Student: The target is a DUF1330 domain-containing protein. What is its binding site like?

Tutor: It spans helices, strands and loops, mixing hydrophobic side chains with polar and acidic ones. Every structure and effect on binding here comes from computation, not experiment.

Student: Here is the target sequence: MTQTNAIILSFDADKAEEFERLFEKEVLPLWRRFKAEGKFVSASLTPVQDGNQGKRGVRDYILHVEVPSMSEHEAFDTNPDFTRFLPKAQEMQVAEPLVFLGQTLFQV

And here is the starting binder, a nanobody: QWQLVESGGGLVQAGGSLRLSCTASGFAIDFYTMGWYRQTAGNEREWVALITFDDDTKYADSVKGRFTISRDNAKNTVYLQMNSLKPEDTAVYYCTAVRKGPFARKPEEYWGQGTPVTVSS

A model of the two together, with the target as the first chain:
Amino acid sequence: MTQTNAIILSFDADKAEEFERLFEKEVLPLWRRFKAEGKFVSASLTPVQDGNQGKRGVRDYILHVEVPSMSEHEAFDTNPDFTRFLPKAQEMQVAEPLVFLGQTLFQV
Amino acid sequence: QWQLVESGGGLVQAGGSLRLSCTASGFAIDFYTMGWYRQTAGNEREWVALITFDDDTKYADSVKGRFTISRDNAKNTVYLQMNSLKPEDTAVYYCTAVRKGPFARKPEEYWGQGTPVTVSS
Repeated sequence: MTQTNAIILSFDADKAEEFERLFEKEVLPLWRRFKAEGKFVSASLTPVQDGNQGKRGVRDYILHVEVPSMSEHEAFDTNPDFTRFLPKAQEMQVAEPLVFLGQTLFQV
Repeated sequence: QWQLVESGGGLVQAGGSLRLSCTASGFAIDFYTMGWYRQTAGNEREWVALITFDDDTKYADSVKGRFTISRDNAKNTVYLQMNSLKPEDTAVYYCTAVRKGPFARKPEEYWGQGTPVTVSS
């Protein structure tokens, strides 16, 4: 049984492309390594294009990670490459993240 | 609503034991660092113990070897076993749940309302 970590991130719309480039440069390689090592089942970052919670001037993202257990999630969150990335991203955020964690019930 | 509710406090003789319980509702303690603080009249709250999501524990020097924190995620409850109690342990004991994920600037923090413990000479 795997665990879902889903996070809604909210960024200044004027800085959204900068955040995406930073993420691609600094986080995506680490995601690929964790996937290759079996520490992630899957990971994705999706810009929200439609929904009922949008705000003008804000770009929301769905960050979704599926992991075998909480230990793998913690190993990623404490990795120095990721912790070095975080302050840079936080400068562009306009709200606290919405965080949803749970045991995955069904998956195909 | 998210709540933490403590129980198990009361009056006990020095050298005695008490077990405090703290049950959460509205959220699962599985993902939080759980902890205990205590407060005597006229003083700031003092940290007592914590237990991480993966069951690593830490204690204040004043309680090491006498107090044990544990958790039961199935019951959504954290415990503080207090042995060899001293009059100096007299306080209101508060349960806490804390989590600060990546991207967050502030921790998510919940506090119980407290359970009083009195240790008589």

Numbering is sequential along each chain, with no antibody scheme. The first step makes the nanobody swaps Phe103→Tyr and Ala104→Leu in its CDR3 loop. What happens?

Tutor: Phe103 sits among hydrophobic target residues, including Leu9, Leu63 and Phe82, while Ala104 meets the target's Gln90 and Pro97. The pair brings a large predicted loss, and the variant cannot be placed reliably. A buried hydroxyl or the bulkier leucine may be responsible.

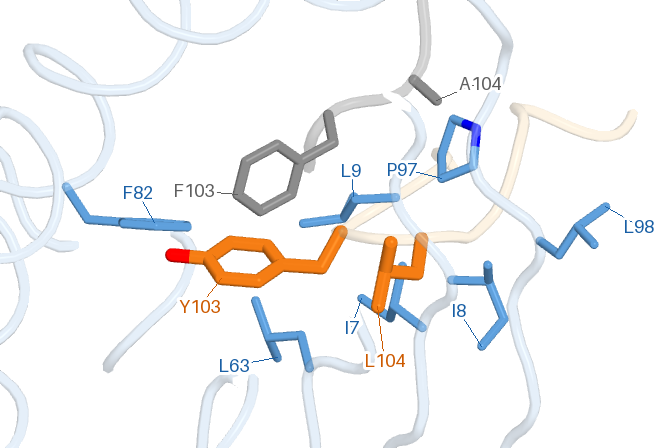
Phe103→Tyr and Ala104→Leu are overlaid on the earlier pose, with old side chains gray, new ones orange and target residues, including Leu9, Leu63 and Pro97, blue. Only one of the repeated predictions is pictured each time, with dashes for its possible hydrogen bonds; a bond that most other predictions lack is treated as absent in the text.

Student: Back on the starting design, what about Phe53→Lys with Ala104→Arg?

Tutor: Phe53, in CDR2, rests against the target's Met70 and Glu74, and Ala104 against its Pro97. The modelled interaction gets weaker. No dependable pose emerges, though long charged side chains may suit these spots poorly.

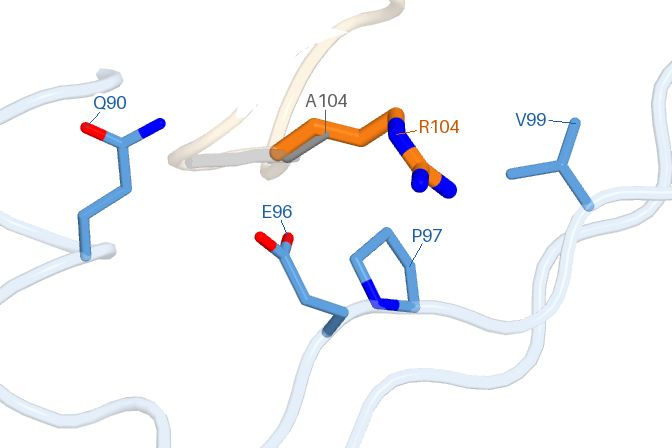
Ala104→Arg is shown with target Gln90, Glu96, Pro97 and Val99.

Student: And Phe31→Tyr with Arg105→Lys?

Tutor: Phe31, in CDR1, touches the target's Met70 and Leu101, while Arg105, in CDR3, hydrogen-bonds to its Gln90 and Glu96. The pair is predicted to be harmless, with no real gain, so it is not kept. Those contacts survive, and Lys105 also leans on Gln90, probably because each swap preserves the basic chemistry of its position.

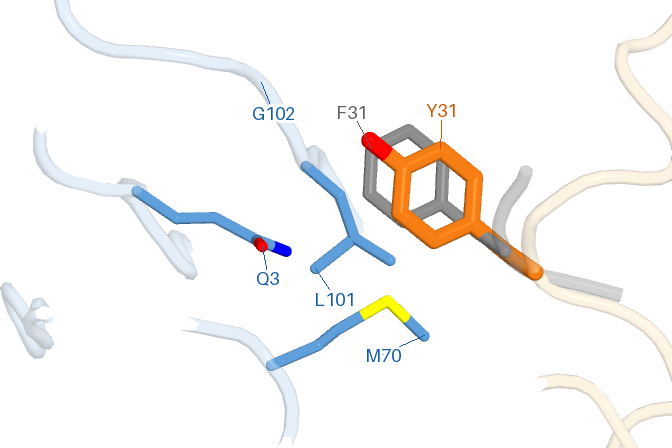
Phe31→Tyr is shown with target Gln3, Met70, Leu101 and Gly102.

Student: What does Asp56→Lys do?

Tutor: Asp56, in CDR2, has no lasting contact with the target. Predicted affinity is essentially unchanged, and the starting design stays. Lysine finds no partner either, which may be why reversing the charge matters little here.

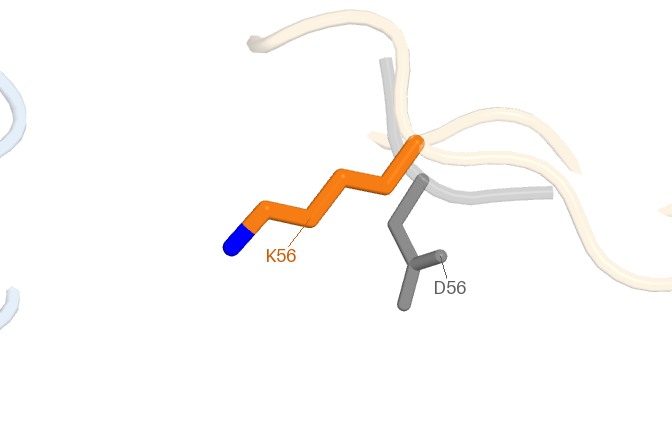
Asp56→Lys is shown with no target residue near enough to draw.

Student: How about Pro102→Tyr with Arg105→His?

Tutor: Pro102, in CDR3, lies against the target's Asp77, Phe82 and Leu86, and Arg105 bonds to its Gln90 and Glu96. The calculation disfavors this pair and leaves the binding geometry uncertain. Losing proline's rigidity or arginine's reach could unsettle the loop.

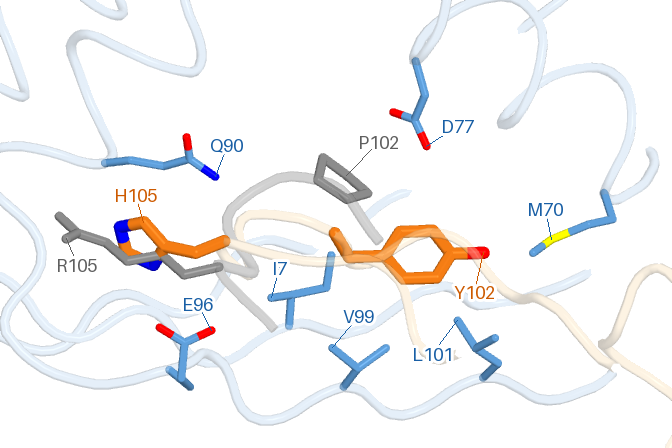
Pro102→Tyr and Arg105→His appear with target residues including Asp77, Gln90 and Glu96.

Student: What about Phe31→Leu alone?

Tutor: The ring of Phe31 covers the target's Met70 and Leu101. Predicted affinity falls, and the new contacts are unclear. Since tyrosine is tolerated, this patch seems to prefer a broad aromatic face to a smaller branched side chain.

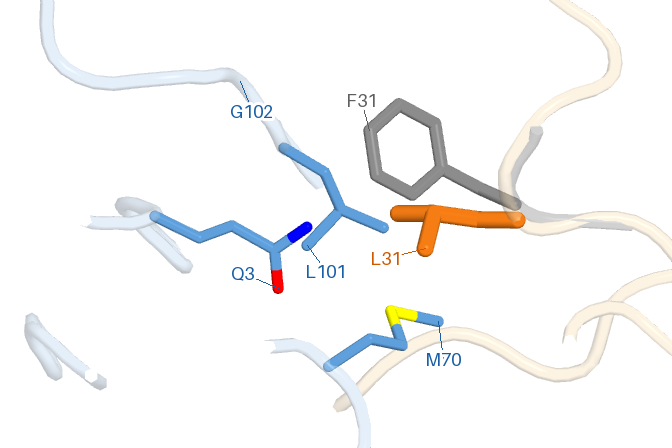
Phe31→Leu is overlaid on the earlier pose beside target Gln3, Met70, Leu101 and Gly102.

Student: And Phe103→Lys?

Tutor: Phe103 occupies the target's pocket of leucines and phenylalanines. The swap is predicted to be very harmful. There is no trustworthy pose, but burying a charge in such oily surroundings would probably be costly.

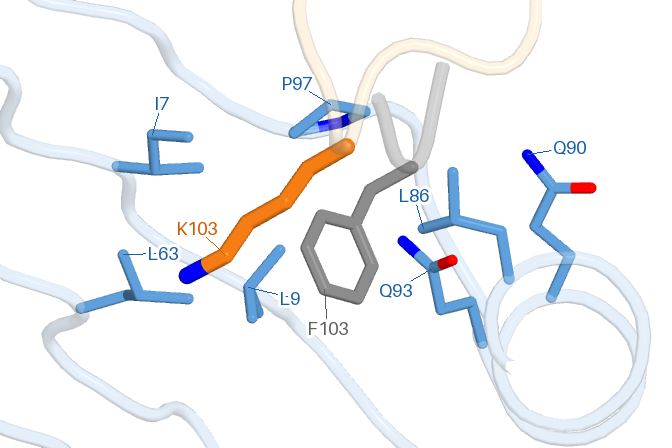
Phe103→Lys is overlaid on the earlier pose among target residues including Leu9, Leu63 and Leu86.

Student: What comes of Asp54→Gly with Gly101→Glu?

Tutor: Neither Asp54 in CDR2 nor Gly101 in CDR3 engages the target steadily. The modelled interaction gets stronger, making this the best design so far. The Gly54 backbone hydrogen-bonds to the target's Ser71 and Glu74, and Glu101 rests on its Val99. The binder's Thr52 also gains a hydrogen bond to Glu74 and its Phe31 reaches target Gly102, though Phe103 loses target Ala89. Removing an acidic side chain may let CDR2 approach Glu74, but this step cannot divide the credit.

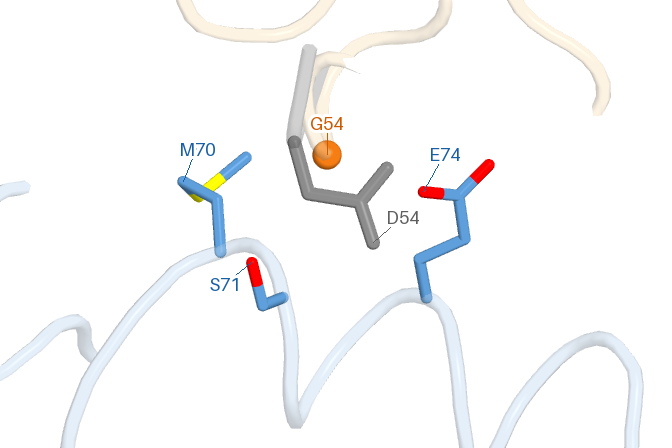
Asp54→Gly is shown near target Met70, Ser71 and Glu74, with the old binder overlaid on the new pose.

Student: From that design, what about Gly54→Glu with Phe103→Arg?

Tutor: Gly54 makes those backbone bonds, and Phe103 still fills the hydrophobic pocket. Predicted affinity falls sharply, with no reliable placement. As with lysine, a charge in the pocket is a likely cause, although the glutamate may contribute.

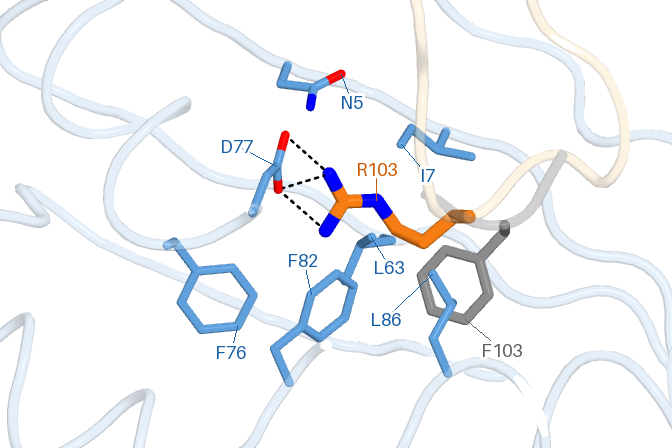
Phe103→Arg is shown with target residues including Leu63, Asp77, Phe82 and Leu86.

Student: And Gly54→Glu paired with Phe53→Ser?

Tutor: Gly54 bonds to the target's Ser71 and Glu74, while Phe53 lies along its Met70, His73 and Glu74. This is a predicted loss. Ser53 only grazes Met70, Glu54 touches Met70 and bonds to its backbone, and the binder's Thr52 lets go of Glu74. Both the missing ring and the added acid could loosen CDR2 from this helix.

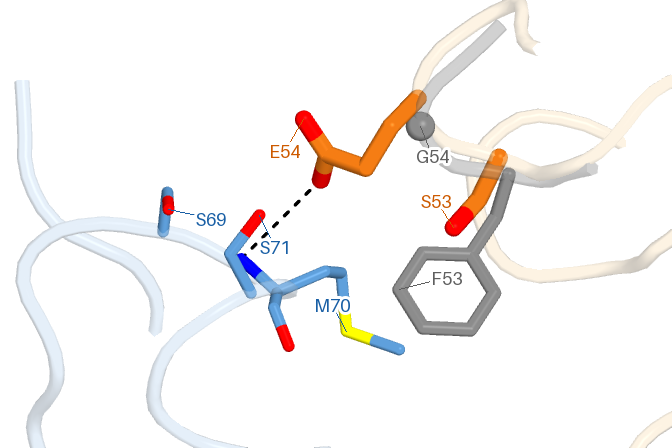
Gly54→Glu and Phe53→Ser are shown near target Ser69, Met70 and Ser71, with the old binder overlaid on the new pose.

Student: What does Pro102→Met do?

Tutor: Pro102 touches the target's Asp77, Phe82 and Leu86, and its backbone now bonds to target Gln90. The swap is disfavored by the calculation. Methionine keeps Phe82 and Leu86 and reaches target Ile7, but gives up Asp77 and the Gln90 bond. Proline may hold a loop shape that matters more than extra hydrophobic reach.

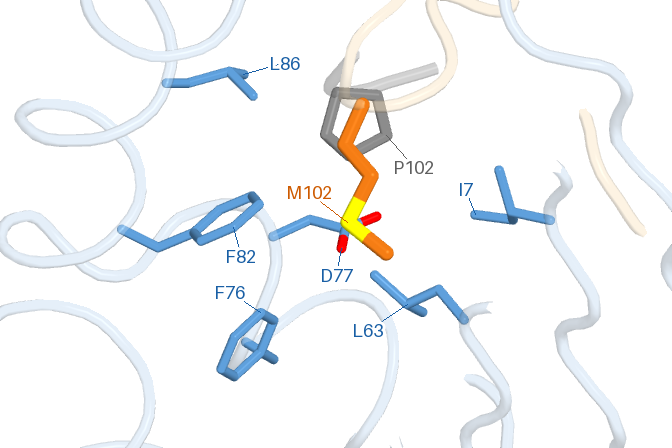
Pro102→Met is shown with target residues including Ile7, Asp77, Phe82 and Leu86.

Student: How do Thr52→Asp and Arg105→Pro fare?

Tutor: Thr52 hydrogen-bonds to the target's Glu74, and Arg105 to its Gln90 and Glu96. The modelled interaction gets weaker. Asp52 has no steady partner, the binder's Gly54 loses its bond to Glu74, and Pro105 merely rests against Glu96. Aspartate is probably repelled by Glu74, while proline has neither a backbone NH nor a side chain able to donate a hydrogen bond.

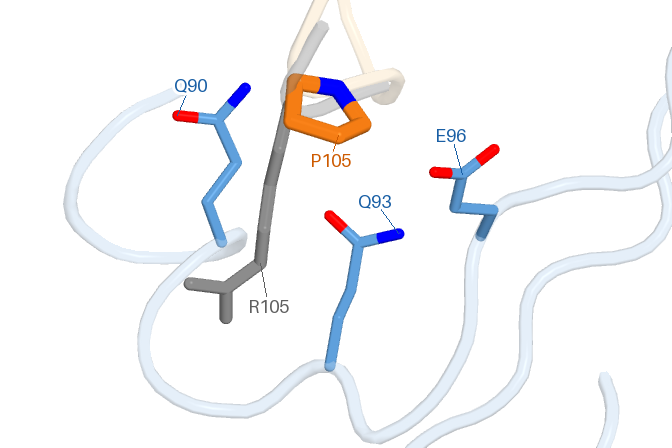
Arg105→Pro is shown with target Gln90, Gln93 and Glu96.

Student: What does Asp56→Lys do on the best design so far?

Tutor: Here Asp56 lies close to the target's Glu74, one negative charge beside another. The swap is predicted to be helpful and is carried forward. Lys56 only brushes Glu74, so relief of repulsion is a likelier reason than a strong new bond. The starting design lacks that close approach, which would explain why the same swap is neutral there.

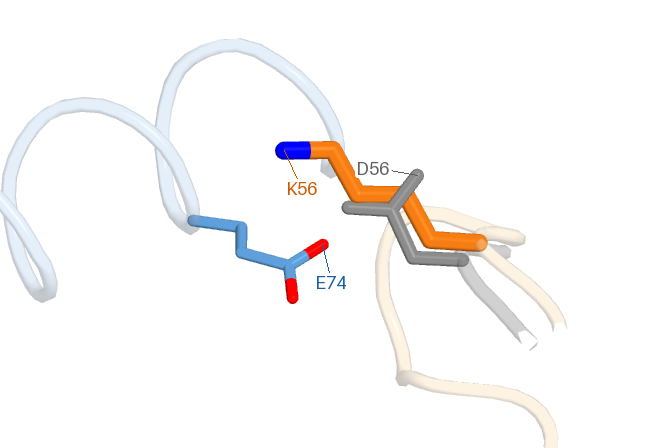
Asp56→Lys is shown with target Glu74.

Student: What about Phe53→Tyr with Phe103→Trp?

Tutor: Phe53 lies along the target's Met70, His73 and Glu74, and Phe103 sits in the pocket. Predicted affinity rises, and this becomes the best design so far. Tyr53 keeps those contacts and adds a hydrogen bond to target Asp77. Trp103 reaches the target's Phe19 and Phe23 and makes a backbone bond to its Gln93, though the binder's Ala104 loses its bond to target Gln90. A fuller pocket, the new hydroxyl or both could account for the gain.

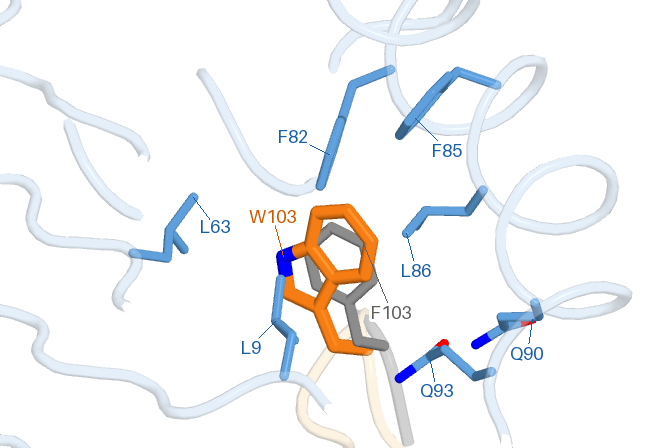
Phe103→Trp is shown with target residues including Leu9, Leu63, Phe82 and Phe85.

Student: And Asp30→Thr with Tyr53→Lys?

Tutor: Asp30, in CDR1, skims the target's Met70 and Gln103, while Tyr53 lines the helix and bonds to target Asp77. The pair is predicted to be harmful. Thr30 remains as peripheral as the aspartate. Lys53 forms a salt bridge with Asp77 but loses target His73, and the binder's Gly54 no longer bonds to target Glu74. A charge pair may not make up for the fit of a ring.

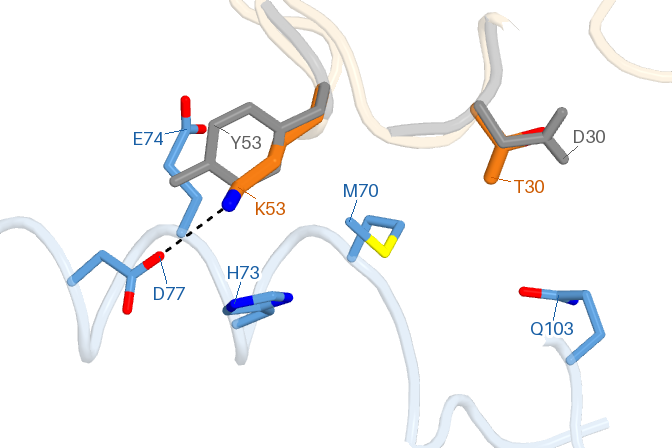
Tyr53→Lys and Asp30→Thr appear with target Met70, His73, Glu74, Asp77 and Gln103.

Student: What happens with Arg99→Gln and Arg105→Gly?

Tutor: Arg99, in CDR3, leans on the target's Leu101, and Arg105 bonds to its Gln90 and Glu96. The result is a predicted loss. Gln99 hardly reaches Leu101, and Gly105 keeps only the backbone bond to Glu96. Nearby, the binder's Pro102 loses target Leu86, and Trp103 trades target Phe23 for Ala89, suggesting that the shorter side chains let the loop shift.

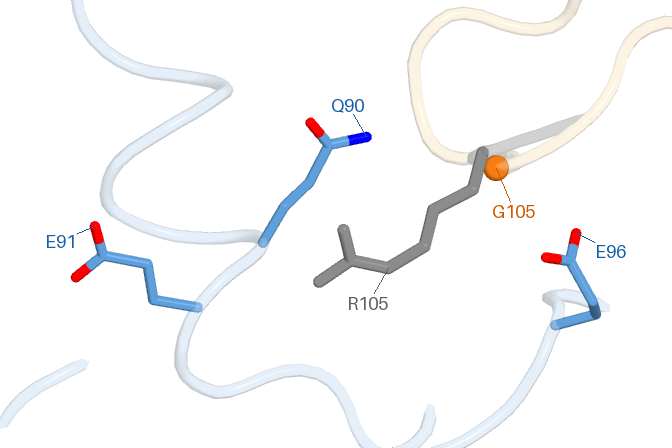
Arg105→Gly is shown with target Gln90, Glu91 and Glu96.

Student: And Glu101→Gly, which restores the starting residue?

Tutor: Glu101 rests against the target's Val99. Predicted affinity falls. Glycine makes no lasting contact, and the binder's Trp103 loses target Phe19 and Phe23 while gaining Ala89. This single swap shows that Glu101 contributes in this design, perhaps both through its own contact and by helping to seat the tryptophan.

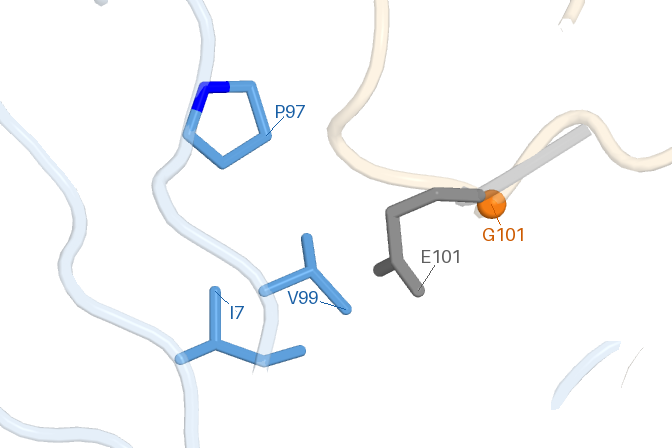
Glu101→Gly is shown with target Ile7, Pro97 and Val99.

Student: How about Arg99→Gly with Arg105→Gly?

Tutor: Again, Arg99 meets the target's Leu101, and Arg105 its Gln90 and Glu96. The calculation disfavors the pair. Neither glycine holds on to the target, and contacts rearrange elsewhere, with the binder's Trp103 gaining target Ile7 and Ala89 but losing Phe23. Lost side-chain contacts and a floppier loop are both plausible causes.

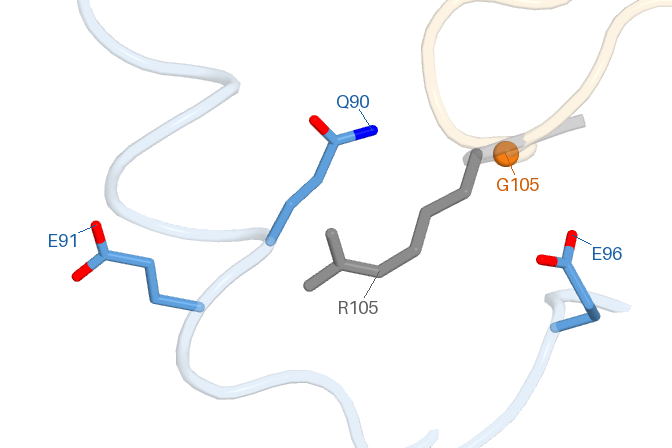
Arg105→Gly appears beside target Gln90, Glu91 and Glu96.

Student: What about Gly54→Tyr with Trp103→Ile?

Tutor: The Gly54 backbone bonds to the target's Glu74, and Trp103 fills the pocket. The modelled interaction gets much weaker, and no credible arrangement emerges. Isoleucine may leave the pocket underfilled, while tyrosine may crowd the helix.

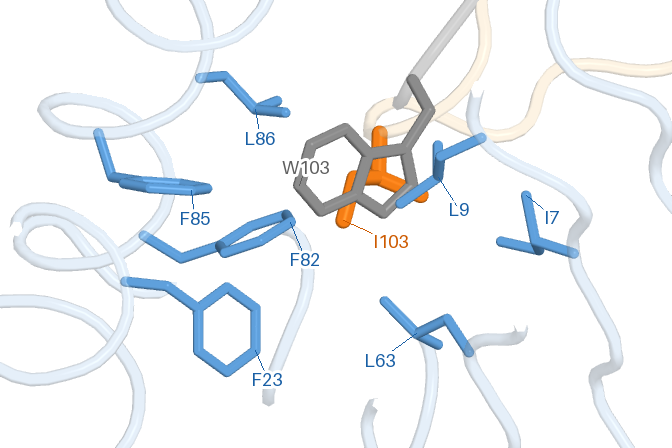
Trp103→Ile is shown with target residues including Leu9, Phe23, Leu63 and Phe82.

Student: Which design is best overall?

Tutor: The one carrying Phe53→Tyr, Asp54→Gly, Asp56→Lys, Gly101→Glu and Phe103→Trp. It shows a large predicted gain over the start, and its interface is modelled with confidence.

Its sequence is: QWQLVESGGGLVQAGGSLRLSCTASGFAIDFYTMGWYRQTAGNEREWVALITYGDKTKYADSVKGRFTISRDNAKNTVYLQMNSLKPEDTAVYYCTAVRKEPWARKPEEYWGQGTPVTVSS

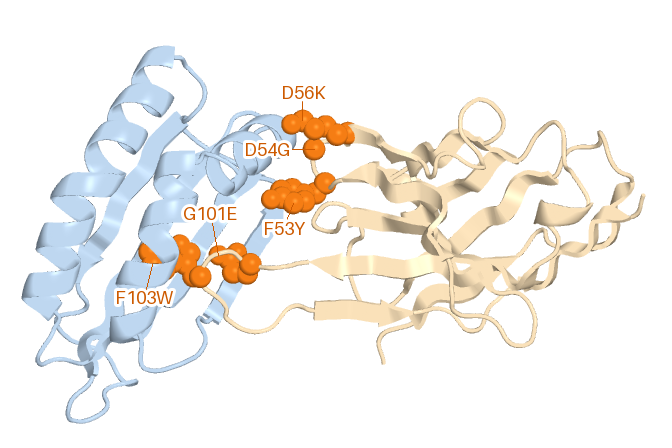
The whole final complex has the target in pale blue and the binder in pale orange, with side chains that differ from the start as orange spheres.

Student: So what does this target want from a binder?

Tutor: The predictions favor a large aromatic residue at binder position 103, filling the pocket around the target's Leu9, Leu63 and Phe82. Every large predicted loss includes a swap there. Around it in CDR3, they favor proline at 102, glutamate over glycine at 101, and long side chains at 99 and 105, with lysine tolerated at 105. In CDR1, they favor an aromatic ring at 31 against target Met70 and Leu101.

In CDR2, they favor residues that suit the helix bearing the target's Glu74 and Asp77: a hydrogen-bonding threonine at 52, an aromatic ring at 53, glycine at 54 and lysine over aspartate at 56. The preferences at 52, 53, 54, 99 and 105, and for tryptophan over phenylalanine at 103, rest on paired swaps and are less certain.

They disfavor a charged or smaller side chain in the pocket, acidic residues near the target's Glu74, and swaps that strip CDR3 of its proline or its hydrogen bonds.